Designing a minibinder against a DUF192 domain-containing protein

The starting design was a 65-residue minibinder that laid two helices across the strands and loops of a DUF192 domain-containing protein from Tistrella. All structures and outcomes here are computed predictions, with no experimental check.

Target: MLDQVLNRCRRGYRASLCLLIATMMLAANCAWAWPAVAARSWPSAVIQAQALPEQPLEPLAIRPAEGGKARMFRVEVARSHEARTMGLMFRSDLDADRGMLFVFPEDSQPTMWMRNTYVPLDMLFLDAEGVVVDIAADTVPLTDTPIGSKHAARAVLELNAGTARLLGIRPGDTVVHAEFPLD

Starting binder: GRKLTRAERRQDFADWLRRQLAEVKAAKEEQRERADESDEEDREEDEDYLDKLEMMEELIERLLA

On binder helix 1, D12 and E23 formed salt bridges with target R63 and K69. Binder F13 and W16 packed around target R63 and V176, while W16 and Q20 hydrogen-bonded to the target's loop backbone at G68 and A70. On binder helix 2, D48 and K52 paired with target R74 and D97, and M55, M56 and L59 gathered around target P59. Every edit below was made in the binder and compared with the baseline, the best design up to that point.

Trial 1. A14G, W16Y and E23D together were predicted to be strongly deleterious. No reliable pose emerged. Binder W16 had packed against target R63, A70 and V176 and bonded to the G68 backbone, a reach that tyrosine may not match. Aspartate also shortened the side chain paired with target K69, and glycine tends to weaken helices, so any of the edits could have contributed.

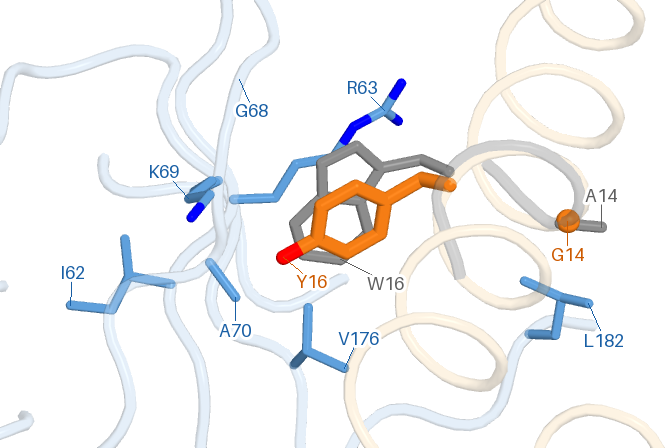
W16Y and A14G overlaid on the earlier pose near target R63, G68 and A70, with old side chains gray, new ones orange and target residues blue. Only one of the repeated predictions is pictured each time, with dashes for its possible hydrogen bonds; the text goes by what most predictions agree on, which may be fewer bonds.

Trial 2. With E23R and L59Y, the design was expected to be a much weaker binder. Its placement became uncertain. Arginine put a positive charge where glutamate had paired with target K69, and tyrosine added bulk where leucine had fitted against target P59, H177 and A178. Repulsion and crowding were both plausible.

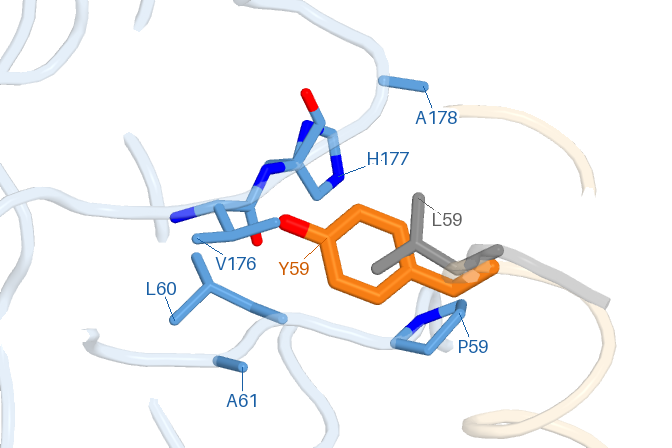
L59Y overlaid on the earlier pose beside target P59, H177 and A178.

Trial 3. K52F was predicted to be beneficial and became the baseline. On helix 2, lysine had packed against target M72 and R74 and formed a salt bridge with D97. Phenylalanine gave up the bridge but still touched those residues and added target F73. A flat, nonpolar ring probably covered this strand surface better than a flexible, charged chain.

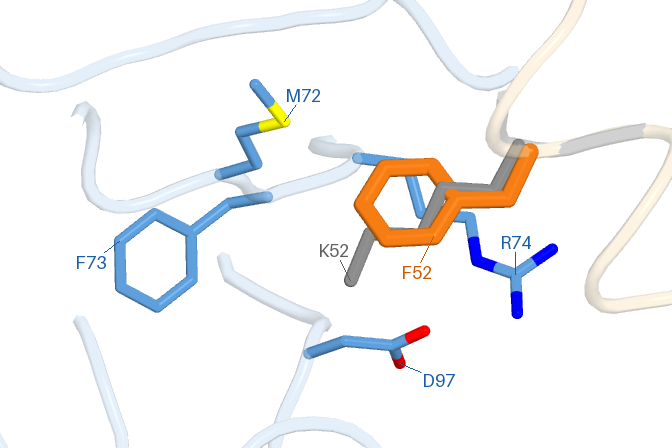
K52F beside target M72, F73, R74 and D97, with the old binder overlaid on the new pose.

Trial 4. Combining F13Y, M55F and L63F was predicted to be highly deleterious. No dependable binding mode remained. Binder F13 had rested on target R63, V176 and L182, binder M55 on target L57, E58 and P59, and binder L63 had only grazed the surface. Each replacement was bulkier, so crowding was possible, though its source was unresolved.

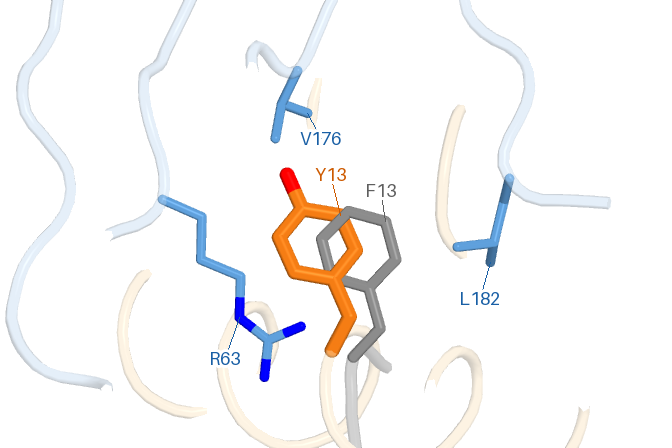
F13Y overlaid on the earlier pose near target R63, V176 and L182.

Trial 5. D12E, F13T and E30A gave what was expected to be a stronger binder, and all were carried forward. The longer E12 kept the salt bridge to target R63, the smaller T13 still packed on target R63 and L182 but left V176, and position 30 stayed off the interface. Binder R6 and R9 gained salt bridges to target E129, although binder W16 and V24 lost some packing. Removing the ring may have let the start of helix 1 settle closer, but no edit was tested alone.

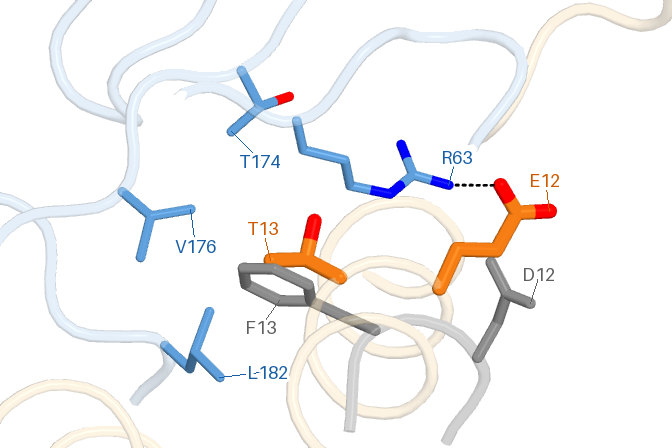
F13T and D12E beside target R63, V176 and L182.

Trial 6. The pair R9K and L59Q was predicted to be severely deleterious. The complex could not be modelled with confidence. Lysine preserved the charge that had paired with target E129, whereas glutamine brought a polar amide to leucine's place against target P59, H177 and A178. Chemistry made L59Q the likelier cause, without proving it.

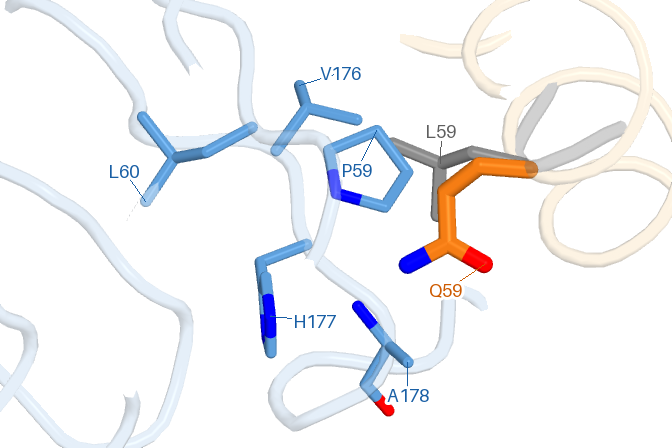
L59Q overlaid on the earlier pose near target P59, H177 and A178.

Trial 7. M56W alone was expected to make a far weaker binder. Methionine had packed on target P59, L60 and M72; tryptophan touched A61 and M72 instead. Across on helix 1, binder W16 lost target I62, and binder Q20 lost its packing and backbone hydrogen bond at target A70. The large, rigid ring probably propped the binder away from its seat.

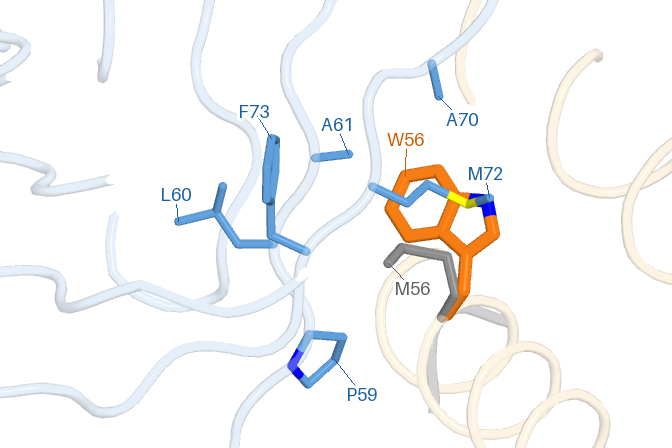
M56W among target P59, L60, A61 and M72.

Trial 8. R10L with L59Y was predicted to be deleterious. Tyrosine kept leucine's packing on target P59 and H177 and hydrogen-bonded to the A178 backbone, so it could be accommodated in this design. Binder position 10 traded a hydrogen bond to the target L182 backbone for packing on D183, and binder R6 and R9 lost their bridges to target E129. Those polar losses may have outweighed the gains.

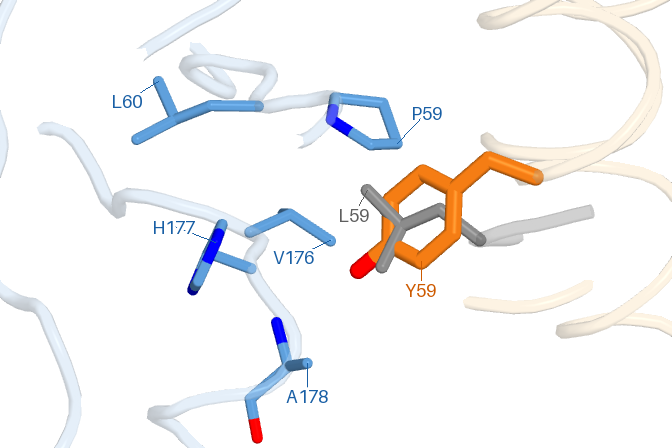
L59Y against target P59, H177 and A178.

Trial 9. R6H, Y49F and M56Y were together predicted to be strongly deleterious. Histidine reduced the salt bridge with target E129 to a hydrogen bond, and position 49 lost its faint touch on target M72. Binder Y56 exchanged target L60 for A61, while binder W16 and Q20 suffered the same losses as in trial 7. That repetition suggested that a large ring at 56 displaced helix 1.

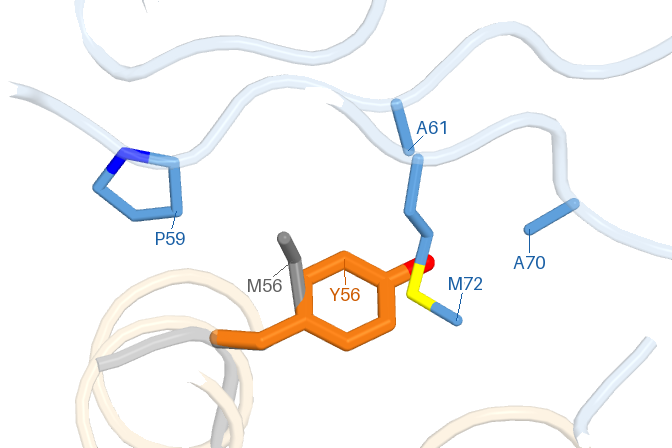
M56Y near target P59, A61 and M72, with the old binder overlaid on the new pose.

Trial 10. After E12Q, L17R and F52K, the design was expected to be a much weaker binder. No convincing pose was found. The edits removed the charge paired with target R63, put a charge where leucine had packed on target V176, and took the ring off target M72, F73 and R74. Since the starting design had docked with K52, the helix 1 edits probably contributed.

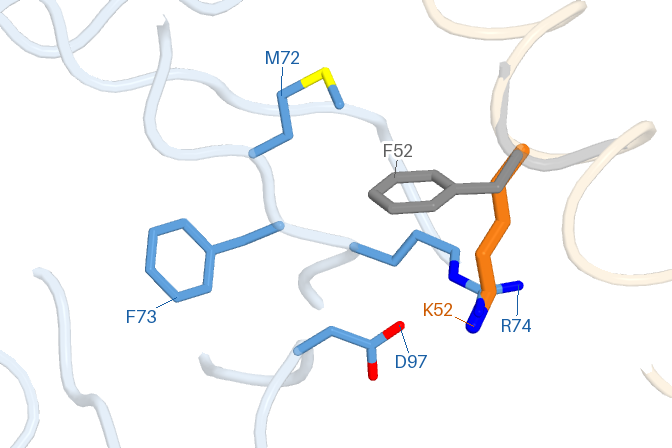
F52K overlaid on the earlier pose beside target M72, F73 and R74.

Trial 11. Q20L and M55W were predicted to be very deleterious as a pair. Leucine still touched target A70 but could not reproduce glutamine's hydrogen bonds to the G68 and A70 backbone. Tryptophan kept target L57, P59 and R74 but lost E58. Binder W16 also lost its bond to target G68, and the salt bridges to target K69 and R74 opened. Nonpolar bulk appeared to be a poor exchange for these polar links.

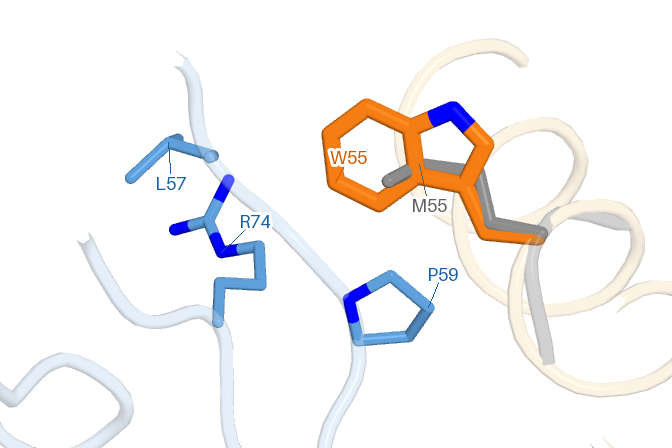
M55W near target L57, P59 and R74, with the old binder overlaid on the new pose.

Trial 12. E12D plus T13P was expected to yield a far weaker binder. Aspartate no longer reached target R63, proline kept R63 but lost L182, and binder R6 and R9 let go of target E129. Aspartate had made the R63 bridge in the starting design, so length alone was an incomplete explanation. Proline, which lacks a backbone NH, may have distorted this part of helix 1.

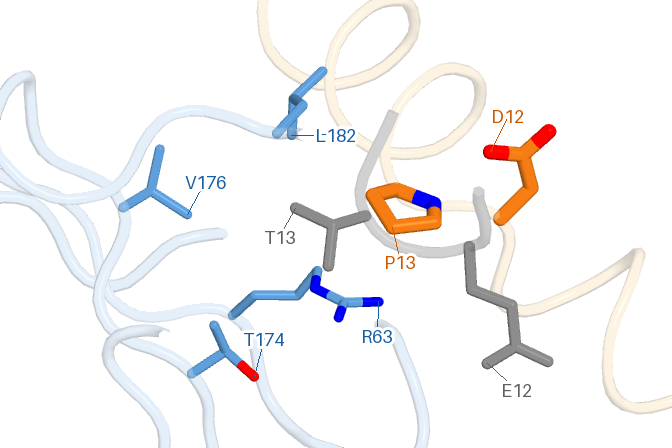
T13P and E12D near target R63, V176 and L182.

Trial 13. The combination of R9Q, L17G and L59V was predicted to be highly deleterious. The binder had no well-defined position. Glutamine removed the charge facing target E129, glycine removed the side chain on target V176, and valine shortened the one against target P59, H177 and A178. Thinning the nonpolar packing on both helices was a plausible cause.

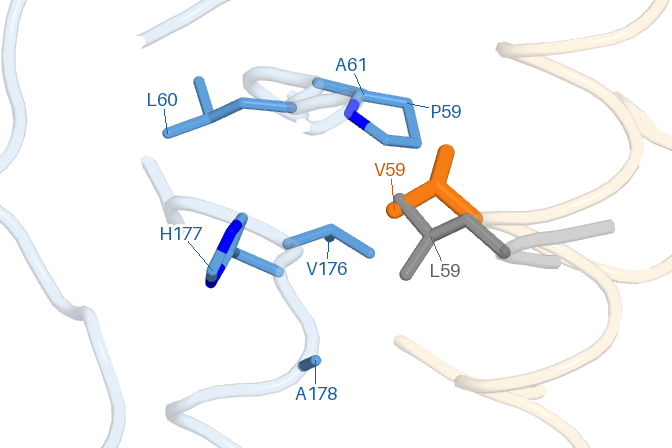
L59V near target P59, H177 and A178.

Trial 14. On its own, F52D was predicted to be severely deleterious. A trustworthy pose was lost altogether. Short, charged aspartate could hardly replace the ring's cover of target M72, F73 and R74, and it may have been repelled by target D97. The nearby positive charge of R74 apparently did not compensate.

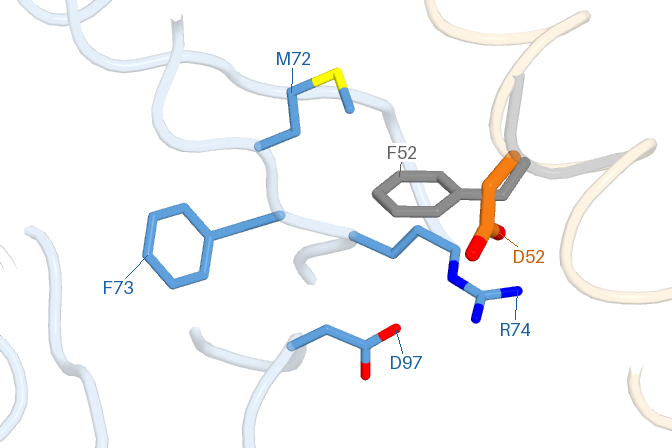
F52D overlaid on the earlier pose beside target M72, F73, R74 and D97.

Trial 15. R9Q with R62G was predicted to be neutral, and the baseline was retained. Glutamine gave up the bridge to target E129 and only brushed V131 and T174, while binder position 62 lost a marginal contact with target A178. The bridge from binder E23 to target K69 also disappeared. These links seemed dispensable, which pointed to L17G or L59V as the trouble in trial 13.

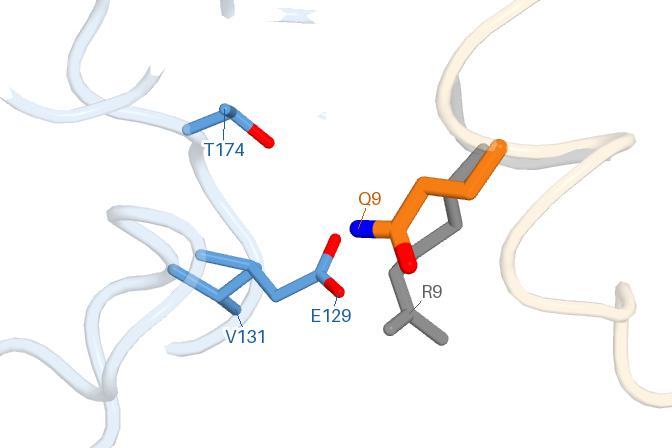
R9Q near target E129, V131 and T174.

Trial 16. Q20M, F52M and L53F produced what was expected to be a much weaker binder. The pose shifted. Binder M52 kept the ring's partners, F53 packed on target M72, and M20 touched target A61, A70 and M72 but lacked glutamine's backbone hydrogen bonds. Binder W16 lost target I62 and its bond to G68. As in trial 11, extra nonpolar material did not seem to make up for releasing the target loop.

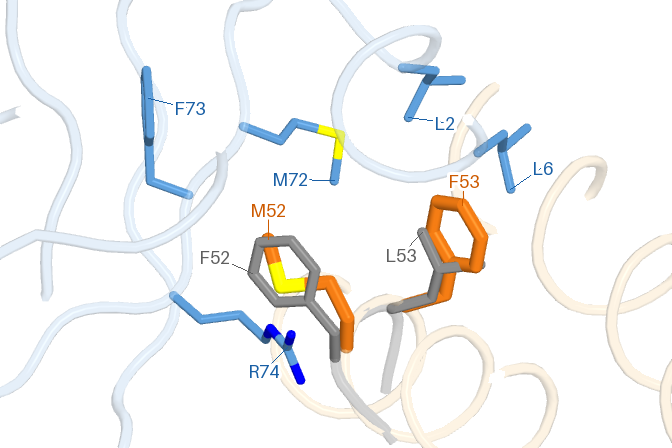
F52M and L53F near target M72, F73 and R74, with the old binder overlaid on the new pose.

Trial 17. A22P and E23I were predicted to be beneficial and were carried forward. Neither new residue made a lasting target contact. Isoleucine gave up the salt bridge to target K69, and binder R9 lost its bridge to target E129. The contacts did not explain the gain, which was surprising given that proline usually disrupts a helix.

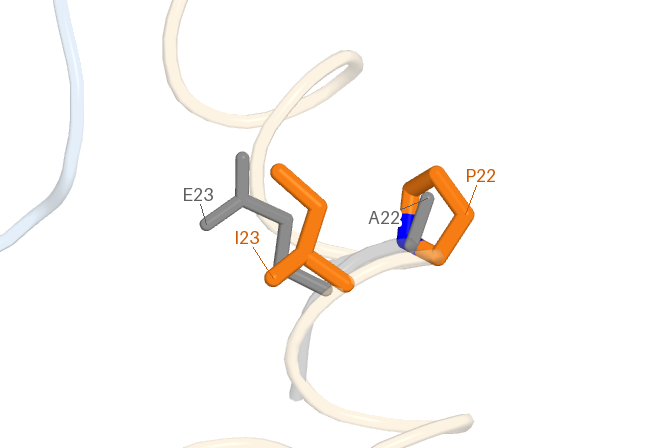
E23I and A22P, with the old binder overlaid on the new pose and no target residue near enough to draw.

The design from trial 17 was the best overall. It carried D12E, F13T, A22P, E23I, E30A and K52F, had a confidently modelled interface, and was expected to be a much stronger binder than the start.

Final binder: GRKLTRAERRQETADWLRRQLPIVKAAKEAQRERADESDEEDREEDEDYLDFLEMMEELIERLLA

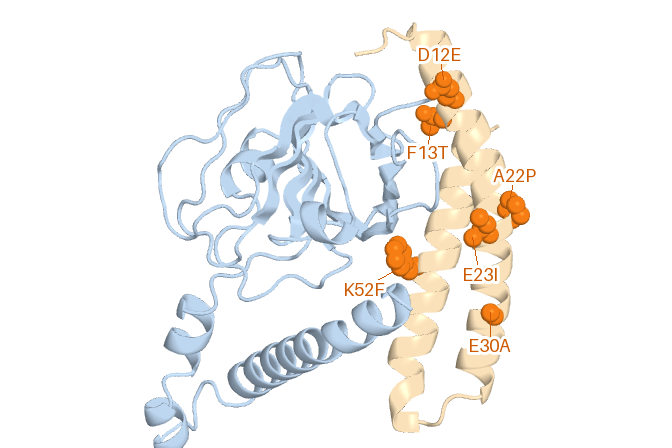
The final complex, with the target pale blue, the binder pale orange and side chains that differ from the start as orange spheres.

On binder helix 1, the predictions favored glutamate at 12 facing target R63, a compact threonine at 13, and leucine at 17 on target V176. They favored W16 and Q20 for holding the target backbone at G68 and A70, and arginines near target E129, with binder R10 supplying the final salt bridge. The bridges from binder positions 9 and 23 appeared optional. Much of this helix 1 evidence came from grouped edits.

On helix 2, the predictions favored phenylalanine at 52 over target M72, F73 and R74, with binder D48 pairing with R74 alongside. Around target P59, they favored flexible or moderately sized nonpolar side chains: methionine at 55 and 56 and leucine at 59. The clearest things to avoid were aspartate at 52 and tryptophan at 56. With less certainty, the predictions also disfavored tyrosine at 56, rings at 55, proline at 13, glycine or arginine at 17, and nonpolar replacements for Q20.